# Designing a minibinder for a nucleotidyltransferase

The binder covers a mostly helical surface of a Gammaproteobacteria nucleotidyltransferase, where arginines and lysines lie among hydrophobic and acidic side chains. No binding is measured here: structures are computed, and every outcome is inferred from them.

Target sequence: MLTADAERLSFLLRVVKKEIHHLDYALNQAFKGGLTLEQIVALDQEPDLALKLEAFTSRFSRLQDTLGDKLLPALLQALEEPKAPLLTNLNKAETYGWLESTEDWISLRQLRNQMVHEYIEDAQTFFDAVMTAKQETNTLKQFALNLEHQTEKRLNQKTT

Starting binder, 82 residues: MLSFEEIKELFFKKYPEKVKELAKLVKEFGKTNPQARFLLADVVFGVEDIVIDYGGFDDKYVDKLMDELIEEVKEKIKELAQ

Predicted complex (target, then binder):
Amino acid sequence: MLTADAERLSFLLRVVKKEIHHLDYALNQAFKGGLTLEQIVALDQEPDLALKLEAFTSRFSRLQDTLGDKLLPALLQALEEPKAPLLTNLNKAETYGWLESTEDWISLRQLRNQMVHEYIEDAQTFFDAVMTAKQETNTLKQFALNLEHQTEKRLNQKTT
Amino acid sequence: MLSFEEIKELFFKKYPEKVKELAKLVKEFGKTNPQARFLLADVVFGVEDIVIDYGGFDDKYVDKLMDELIEEVKEKIKELAQ
Repeated sequence: MLTADAERLSFLLRVVKKEIHHLDYALNQAFKGGLTLEQIVALDQEPDLALKLEAFTSRFSRLQDTLGDKLLPALLQALEEPKAPLLTNLNKAETYGWLESTEDWISLRQLRNQMVHEYIEDAQTFFDAVMTAKQETNTLKQFALNLEHQTEKRLNQKTT
Repeated sequence: MLSFEEIKELFFKKYPEKVKELAKLVKEFGKTNPQARFLLADVVFGVEDIVIDYGGFDDKYVDKLMDELIEEVKEKIKELAQ
């Protein structure tokens, strides 16, 4: 593994760790007292709640993109895998046992679009998407943990 | 590792429509409009996308680049929203 690959992987691990920390904080703040559909319907009169939900949905989406678009490709490059599109990389991660399901990952990415775009169009759809993302936060973090473990193994192997 | 000016150029080349759309919402509905807030967060993550790829590996320097580019983008949005 090239020195630049090791520095890139080490940096991305610190980025992911910070993103998980920020996501956990946003999750706690947004759902601390529960969340109801009635609050979403009246969100124009709830600016602090709107900020908390924006923080959660954005940080959920950021972690997913960092894992799929940055850490996973960098790890595969360090393993000398050919550069490939996201779907191919996710299928490799599933085959290697790092990701439970590529299909589930794709479903989570569609929640991102619903959380960004449905707020104004349909409060029920936005509410359902946010509550699903809340439930799936542990799934996303488990993938991050799996990639961290695999990355740390490679970093330790190269220093010996 | 790219300079700040090169990173700024890459951001505006990759995400011009996000910036333009956000400026339009801010002009029409103001900064506190919820859709503008959700889109601002998306723009900020576009900043992070570019800086994480091109800003090097020093955490303090990367954080500084992100803060500086976010401020430049906010200034551009104010200009376009006038």

Substitutions always refer to the binder. Each variant is compared with the parent, the best design so far.

## Helix 3 and its charged neighbours

Problem. What does R37E+D53N+F57H+D59N do to the starting design?

Solution. It is predicted to be strongly deleterious, and no reliable complex emerges. In the parent, binder D53 pairs with target R8 and K70, and binder D59 with target R14. Neutral amides cannot form these salt bridges, a plausible cost, though the other substitutions may contribute.

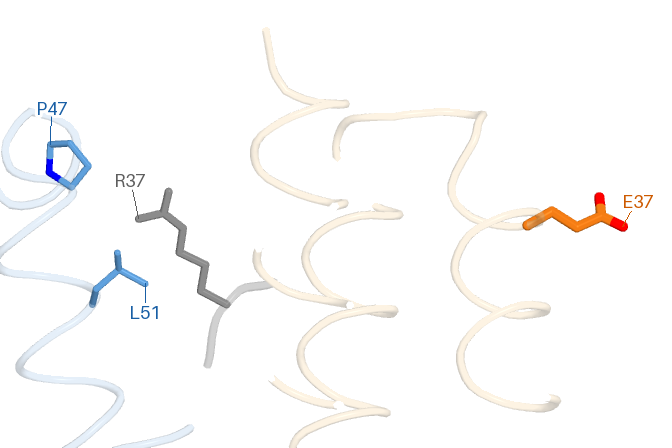
R37E, overlaid on the parent's pose near target P47 and L51, with the old side chain gray, the new one orange and target residues blue. In every panel, a dashed line is a polar contact in that particular model; the text follows the consensus of the predictions, so the two can differ.

Problem. How does F38V+E48Q fare?

Solution. The modelled interaction gets much weaker, with no dependable placement. Binder F38 normally rests against target L53, E54, Y119 and F126, while binder E48 only grazes the target. Losing the large ring is the likelier cause.

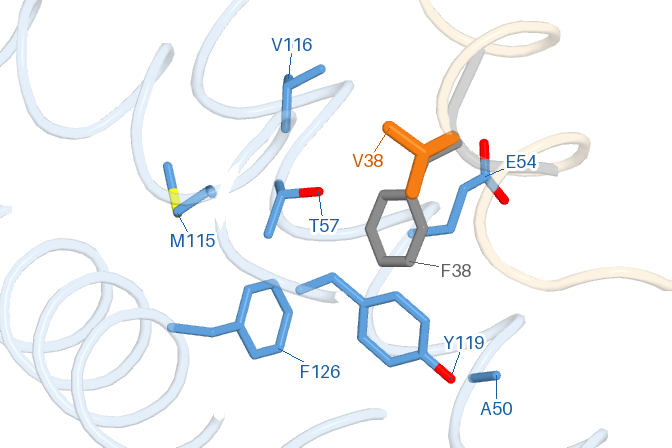
F38V, overlaid on the parent's pose beside target E54, Y119 and F126.

Problem. What follows from R37Y+D49Q?

Solution. The pair is predicted to be highly deleterious. Tyrosine still touches target L51 but loses arginine's hydrogen bond to the target P47 backbone. Glutamine hydrogen-bonds to target K70 where aspartate formed a salt bridge. The binder shifts, and packing elsewhere along helix 3 is lost.

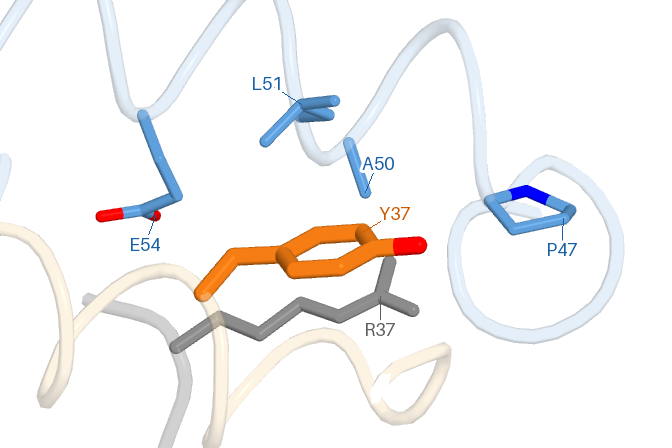
R37Y beside target P47, L51 and E54.

Problem. What is the effect of F45H+D53V?

Solution. The modelled interaction weakens sharply, and the binder's position becomes uncertain. Binder F45 lies against target S58 and R62 in the parent. Valine at 53 cannot pair with target R8 and K70, which may matter more than the ring exchange.

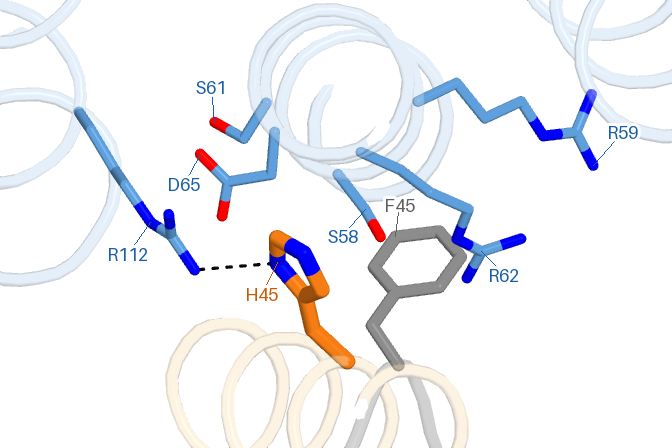
F45H near target S58, S61 and R62.

Problem. How does P34R+R37D+D42E+D49W compare with the parent?

Solution. It is predicted to be deleterious. Tryptophan spreads over target D65, T66, D69 and K70 but gives up the salt bridge to K70. Binder position 34 leaves target Y119, and positions 37 and 42 make no lasting contact. The added packing apparently cannot cover these losses.

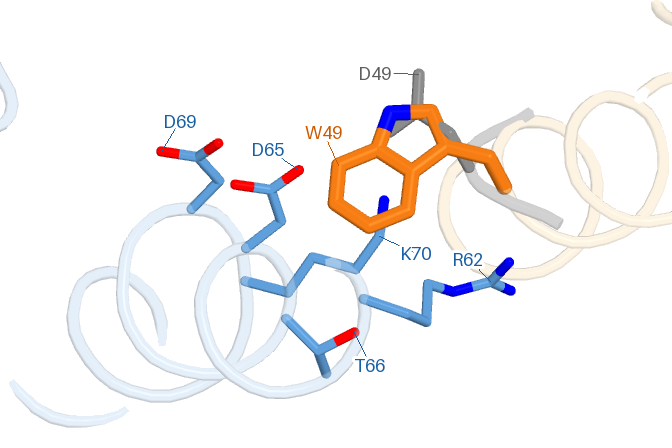
D49W among target D65, T66, D69 and K70.

Problem. What happens with F38V+I52V?

Solution. The modelled interaction gets far weaker. Binder V52 keeps the contacts with target R8 and K70 and adds target F11, whereas binder V38 no longer reaches target L53 or F126. This again suggests that position 38 needs bulk.

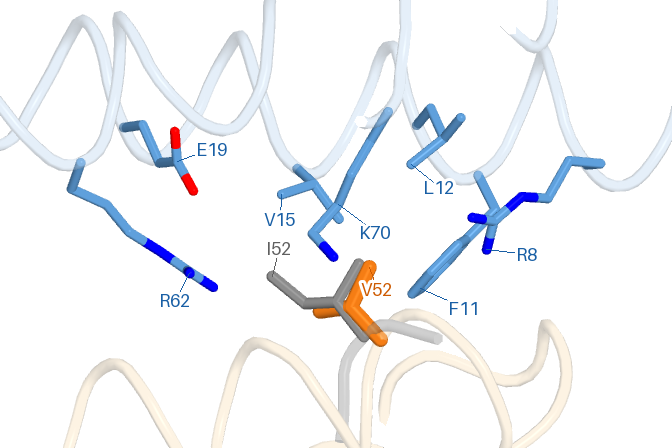
I52V near target R8, F11 and K70.

## The surface around target S58 and its flanks

Problem. What does Q35K+D42F+E48I+F57Y do?

Solution. It is predicted to be beneficial and becomes the parent. Binder K35 adds a salt bridge to target E121. Phenylalanine at 42 covers target S61 and V116, where aspartate made little contact. Binder I48 settles against target R62, and binder Y57 adds target R8 to its packing. Salt bridges also form from binder R37 to target E54 and from binder D49 to target R62. Better surface coverage and charge pairing probably both help, but no substitution is isolated.

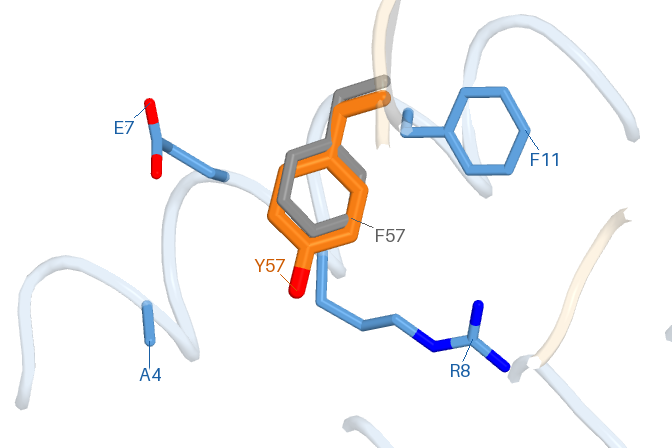
F57Y beside target E7, R8 and F11.

Problem. How does L2K+N33H+A41R fare?

Solution. A strongly deleterious effect is predicted, without a trustworthy pose. Binder L2 and N33 have no stable target contacts in the parent, and binder A41 only brushes target S58. The contacts do not explain this result.

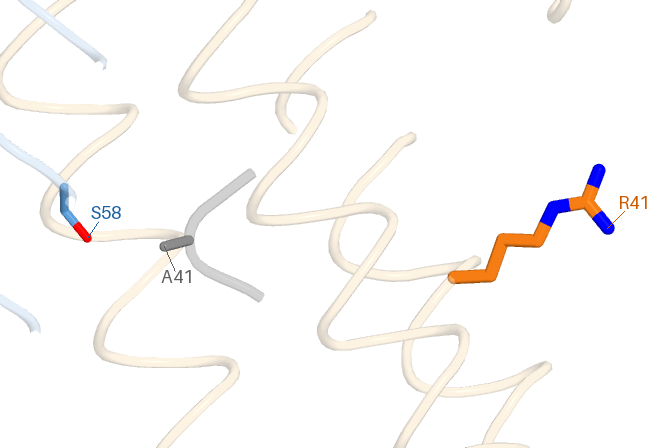
A41R, overlaid on the parent's pose near target S58.

Problem. What comes of F38N+I48E+D49E+Y57W?

Solution. The modelled interaction gets much weaker, and the complex is poorly defined. A small amide replaces the ring lying against target E54, V116 and Y119. That seems costly, although the binder's contacts with target R62, K70 and F11 may also suffer.

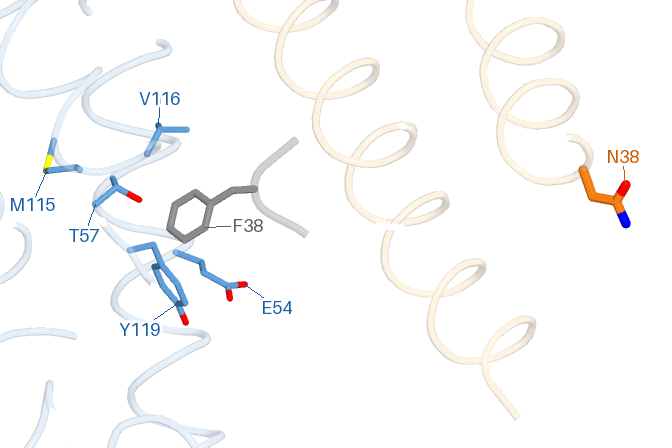
F38N, overlaid on the parent's pose near target E54, V116 and Y119.

Problem. What is the effect of F45N+D63E?

Solution. The modelled interaction gets stronger, and both substitutions are carried forward. Asparagine gives up some of the ring's packing but hydrogen-bonds to the target S58 backbone while staying against target R62. The longer glutamate forms a salt bridge with target K18, which aspartate only skims in the parent. Either polar contact could account for the gain.

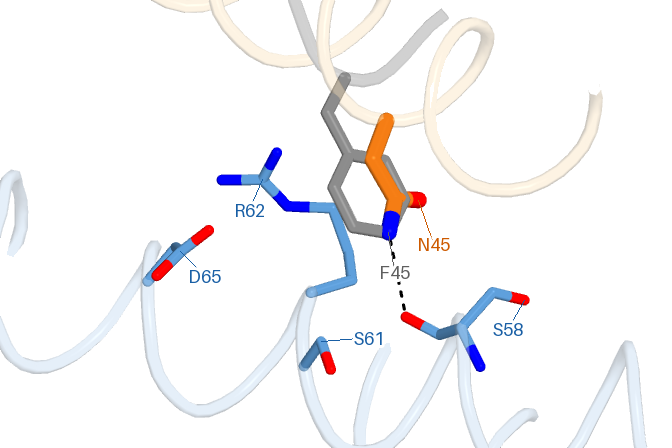
F45N among target S58, S61 and R62.

## Helices 3 and 4

Problem. How does A41R+M66I compare with the parent?

Solution. It is predicted to be very deleterious, leaving no credible pose. In the parent, binder A41 lightly touches target E54 and S58, and binder M66 makes no consistent contact. These contacts offer no clear explanation.

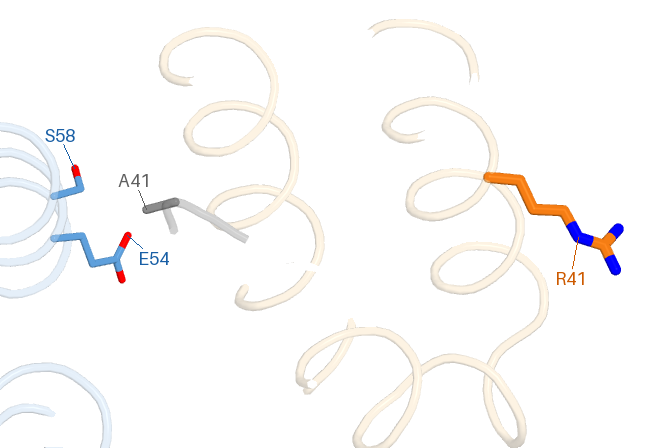
A41R, overlaid on the parent's pose near target E54 and S58.

Problem. What does I48N+D49K+D59S+V62A do?

Solution. The modelled interaction weakens greatly, and no settled arrangement is found. Lysine puts a positive charge where aspartate pairs with target R62 and K70, so repulsion is plausible. The variant also removes the acid facing target R14 and trims the side chain on target F11.

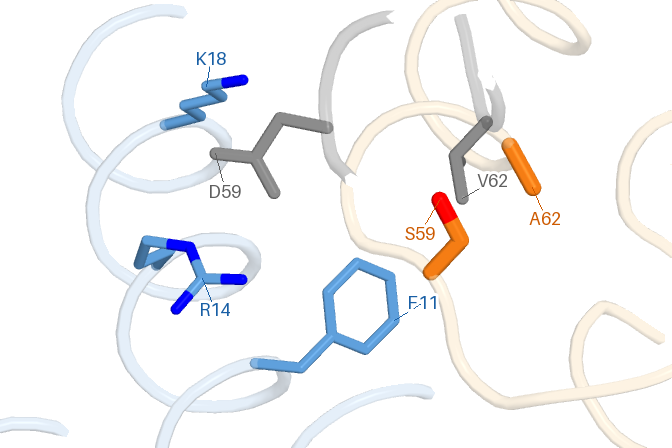
D59S and V62A, overlaid on the parent's pose near target F11, R14 and K18.

Problem. What follows from P34F+F38L+D53E+D59A?

Solution. This variant is predicted to be deleterious. Binder F34 moves from target Y119 to L43, A50 and F126, while leucine at 38 retains only target F126 from the ring's broad footprint. Binder E53 preserves the salt bridges to target R8 and K70, but binder A59 loses target R14. Positions 38 and 59 are the likeliest sources of the decline.

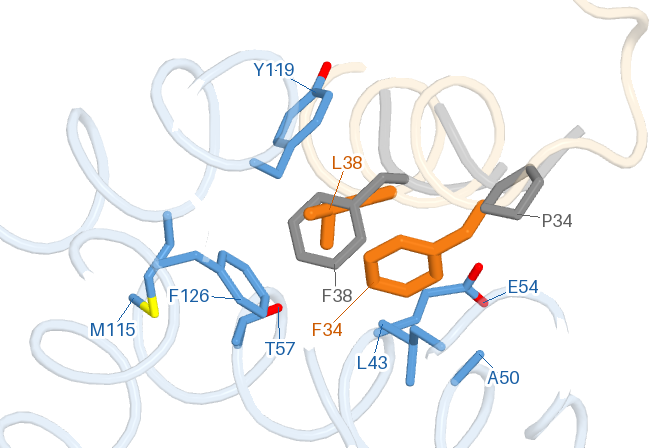
F38L and P34F near target L43, A50, Y119 and F126.

Problem. How does K14E+A41R+I77V fare?

Solution. It is predicted to be beneficial and is the new parent. Binder R41 lies along target E54, A55 and S58, reaching further than alanine despite the like charge of nearby target R59. Binder positions 14 and 77 stay off the interface. Arginine's packing may help, but both earlier variants containing A41R do much worse, so the accompanying substitutions appear to matter.

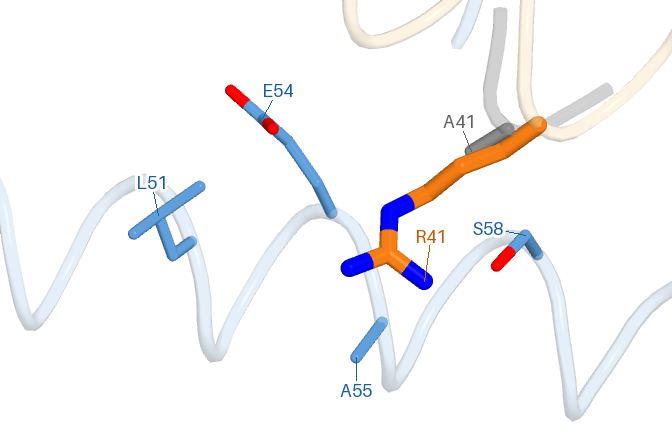
A41R beside target E54, A55 and S58.

## Helix 3 and the adjoining loop

Problem. What happens with F42D+N45F+Y57F?

Solution. These reversions make the modelled interaction far weaker. Aspartate abandons the target patch of T57, S58, S61, R112 and V116. Binder F45 lacks the hydrogen bond to target S58, and binder F57 loses target F11 and R14. The pose also moves, breaking the salt bridge from binder K35 to target E121, so the cause may be distributed.

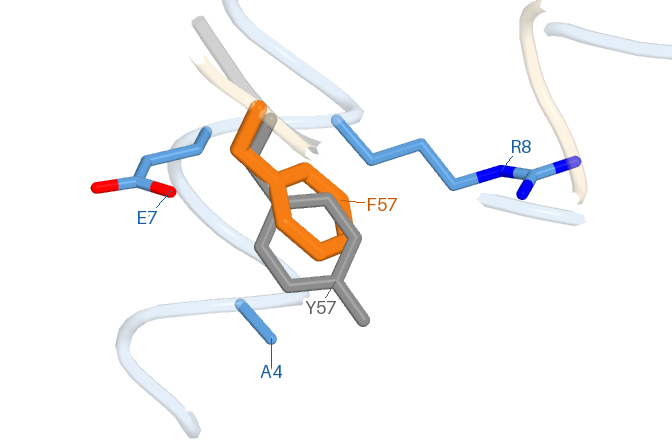
Y57F near target A4, E7 and R8, with the old binder overlaid on the new pose.

Problem. What is the effect of F42E+I52Y+D53E+E79K?

Solution. It is predicted to be strongly deleterious. Glutamate at 42 also vacates the patch around target V116. Binder Y52 touches target F11 and V15 but loses target R8 and K70. Binder E53 keeps its salt bridges and binder K79 is away from the target, which points toward positions 42 and 52.

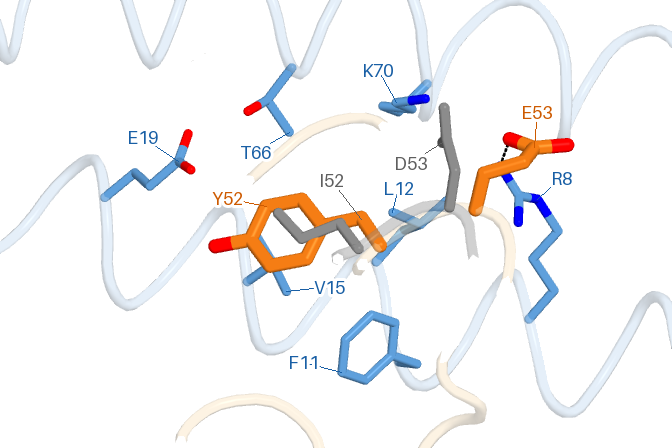
I52Y and D53E near target R8, F11, V15 and K70.

Problem. How does R37K+F42E+I52E+Y57D compare with the parent?

Solution. The modelled interaction gets much weaker, with no convincing binding mode. Lysine conserves the charge facing target E54, but acids replace side chains that cover target V116, V15 and F11. Even on this basic surface, extra negative charge seems a poor replacement for hydrophobic packing.

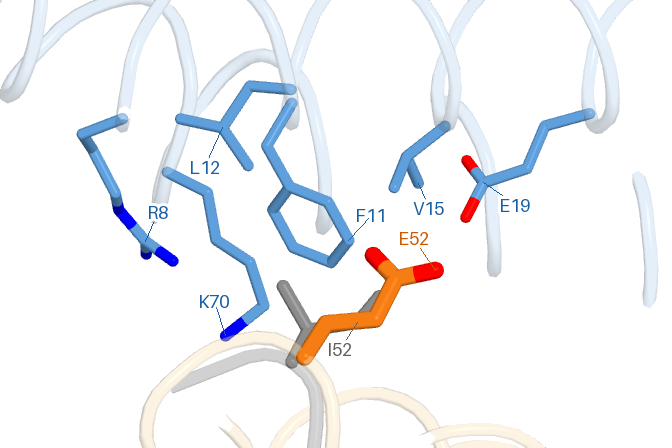
I52E, overlaid on the parent's pose near target F11, V15 and K70.

Problem. What does N45Q+I52K+G56V do?

Solution. A severely deleterious outcome is predicted, and the pose is unresolved. Lysine brings positive charge near target R8 and K70, glutamine may overshoot the target S58 backbone, and valine may strain the binder's loop. Any of these could contribute.

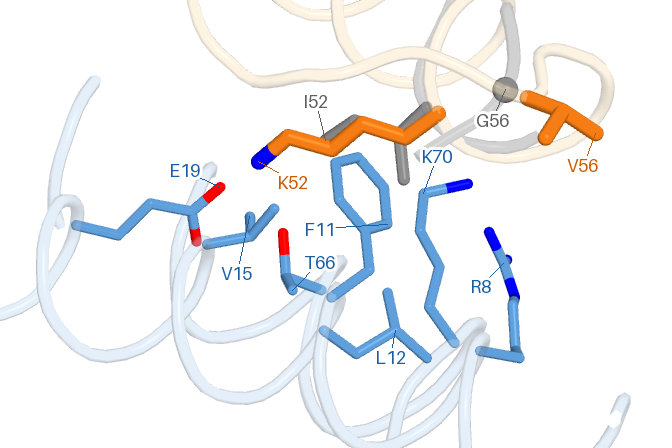
I52K and G56V, overlaid on the parent's pose near target R8, F11 and K70.

## What the target wants

The best design carries K14E+Q35K+A41R+D42F+F45N+E48I+F57Y+D63E+I77V. Its modelled interaction is far stronger than that of the start, and its interface is confidently predicted.

Final binder: MLSFEEIKELFFKEYPEKVKELAKLVKEFGKTNPKARFLLRFVVNGVIDIVIDYGGYDDKYVEKLMDELIEEVKEKVKELAQ

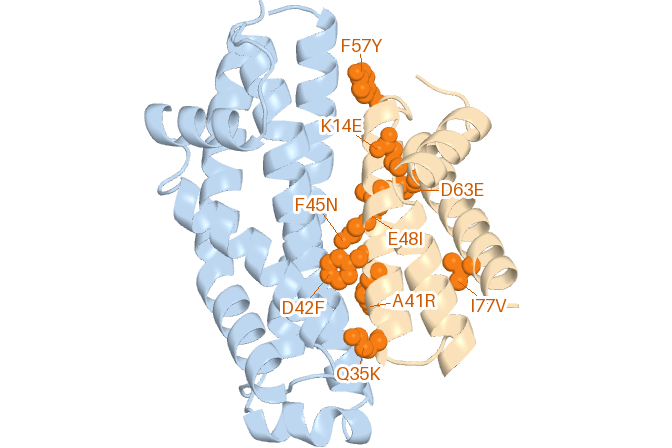
The whole final complex, with the target pale blue, the binder pale orange and side chains that differ from the start as orange spheres.

Because substitutions come in groups, preferences at single positions are inferences. The predictions favor phenylalanines at binder 38 and 42, covering the target around T57, V116 and Y119. They also favor binder I52, Y57 and V62 around target F11, with binder I48 against target R62 and a short amide at 45 for the target S58 backbone.

The preferred charges complement the target: acids at binder 49, 53, 59 and 63 face target R62, K70, R8, R14 and K18, while binder K35 and R37 meet target E121 and E54. Arginine at binder 41 suits only some backgrounds.

The predictions argue against shrinking binder F38, putting charge at binder 42 or 52, and neutralizing or reversing the acids at binder 49, 53 and 59.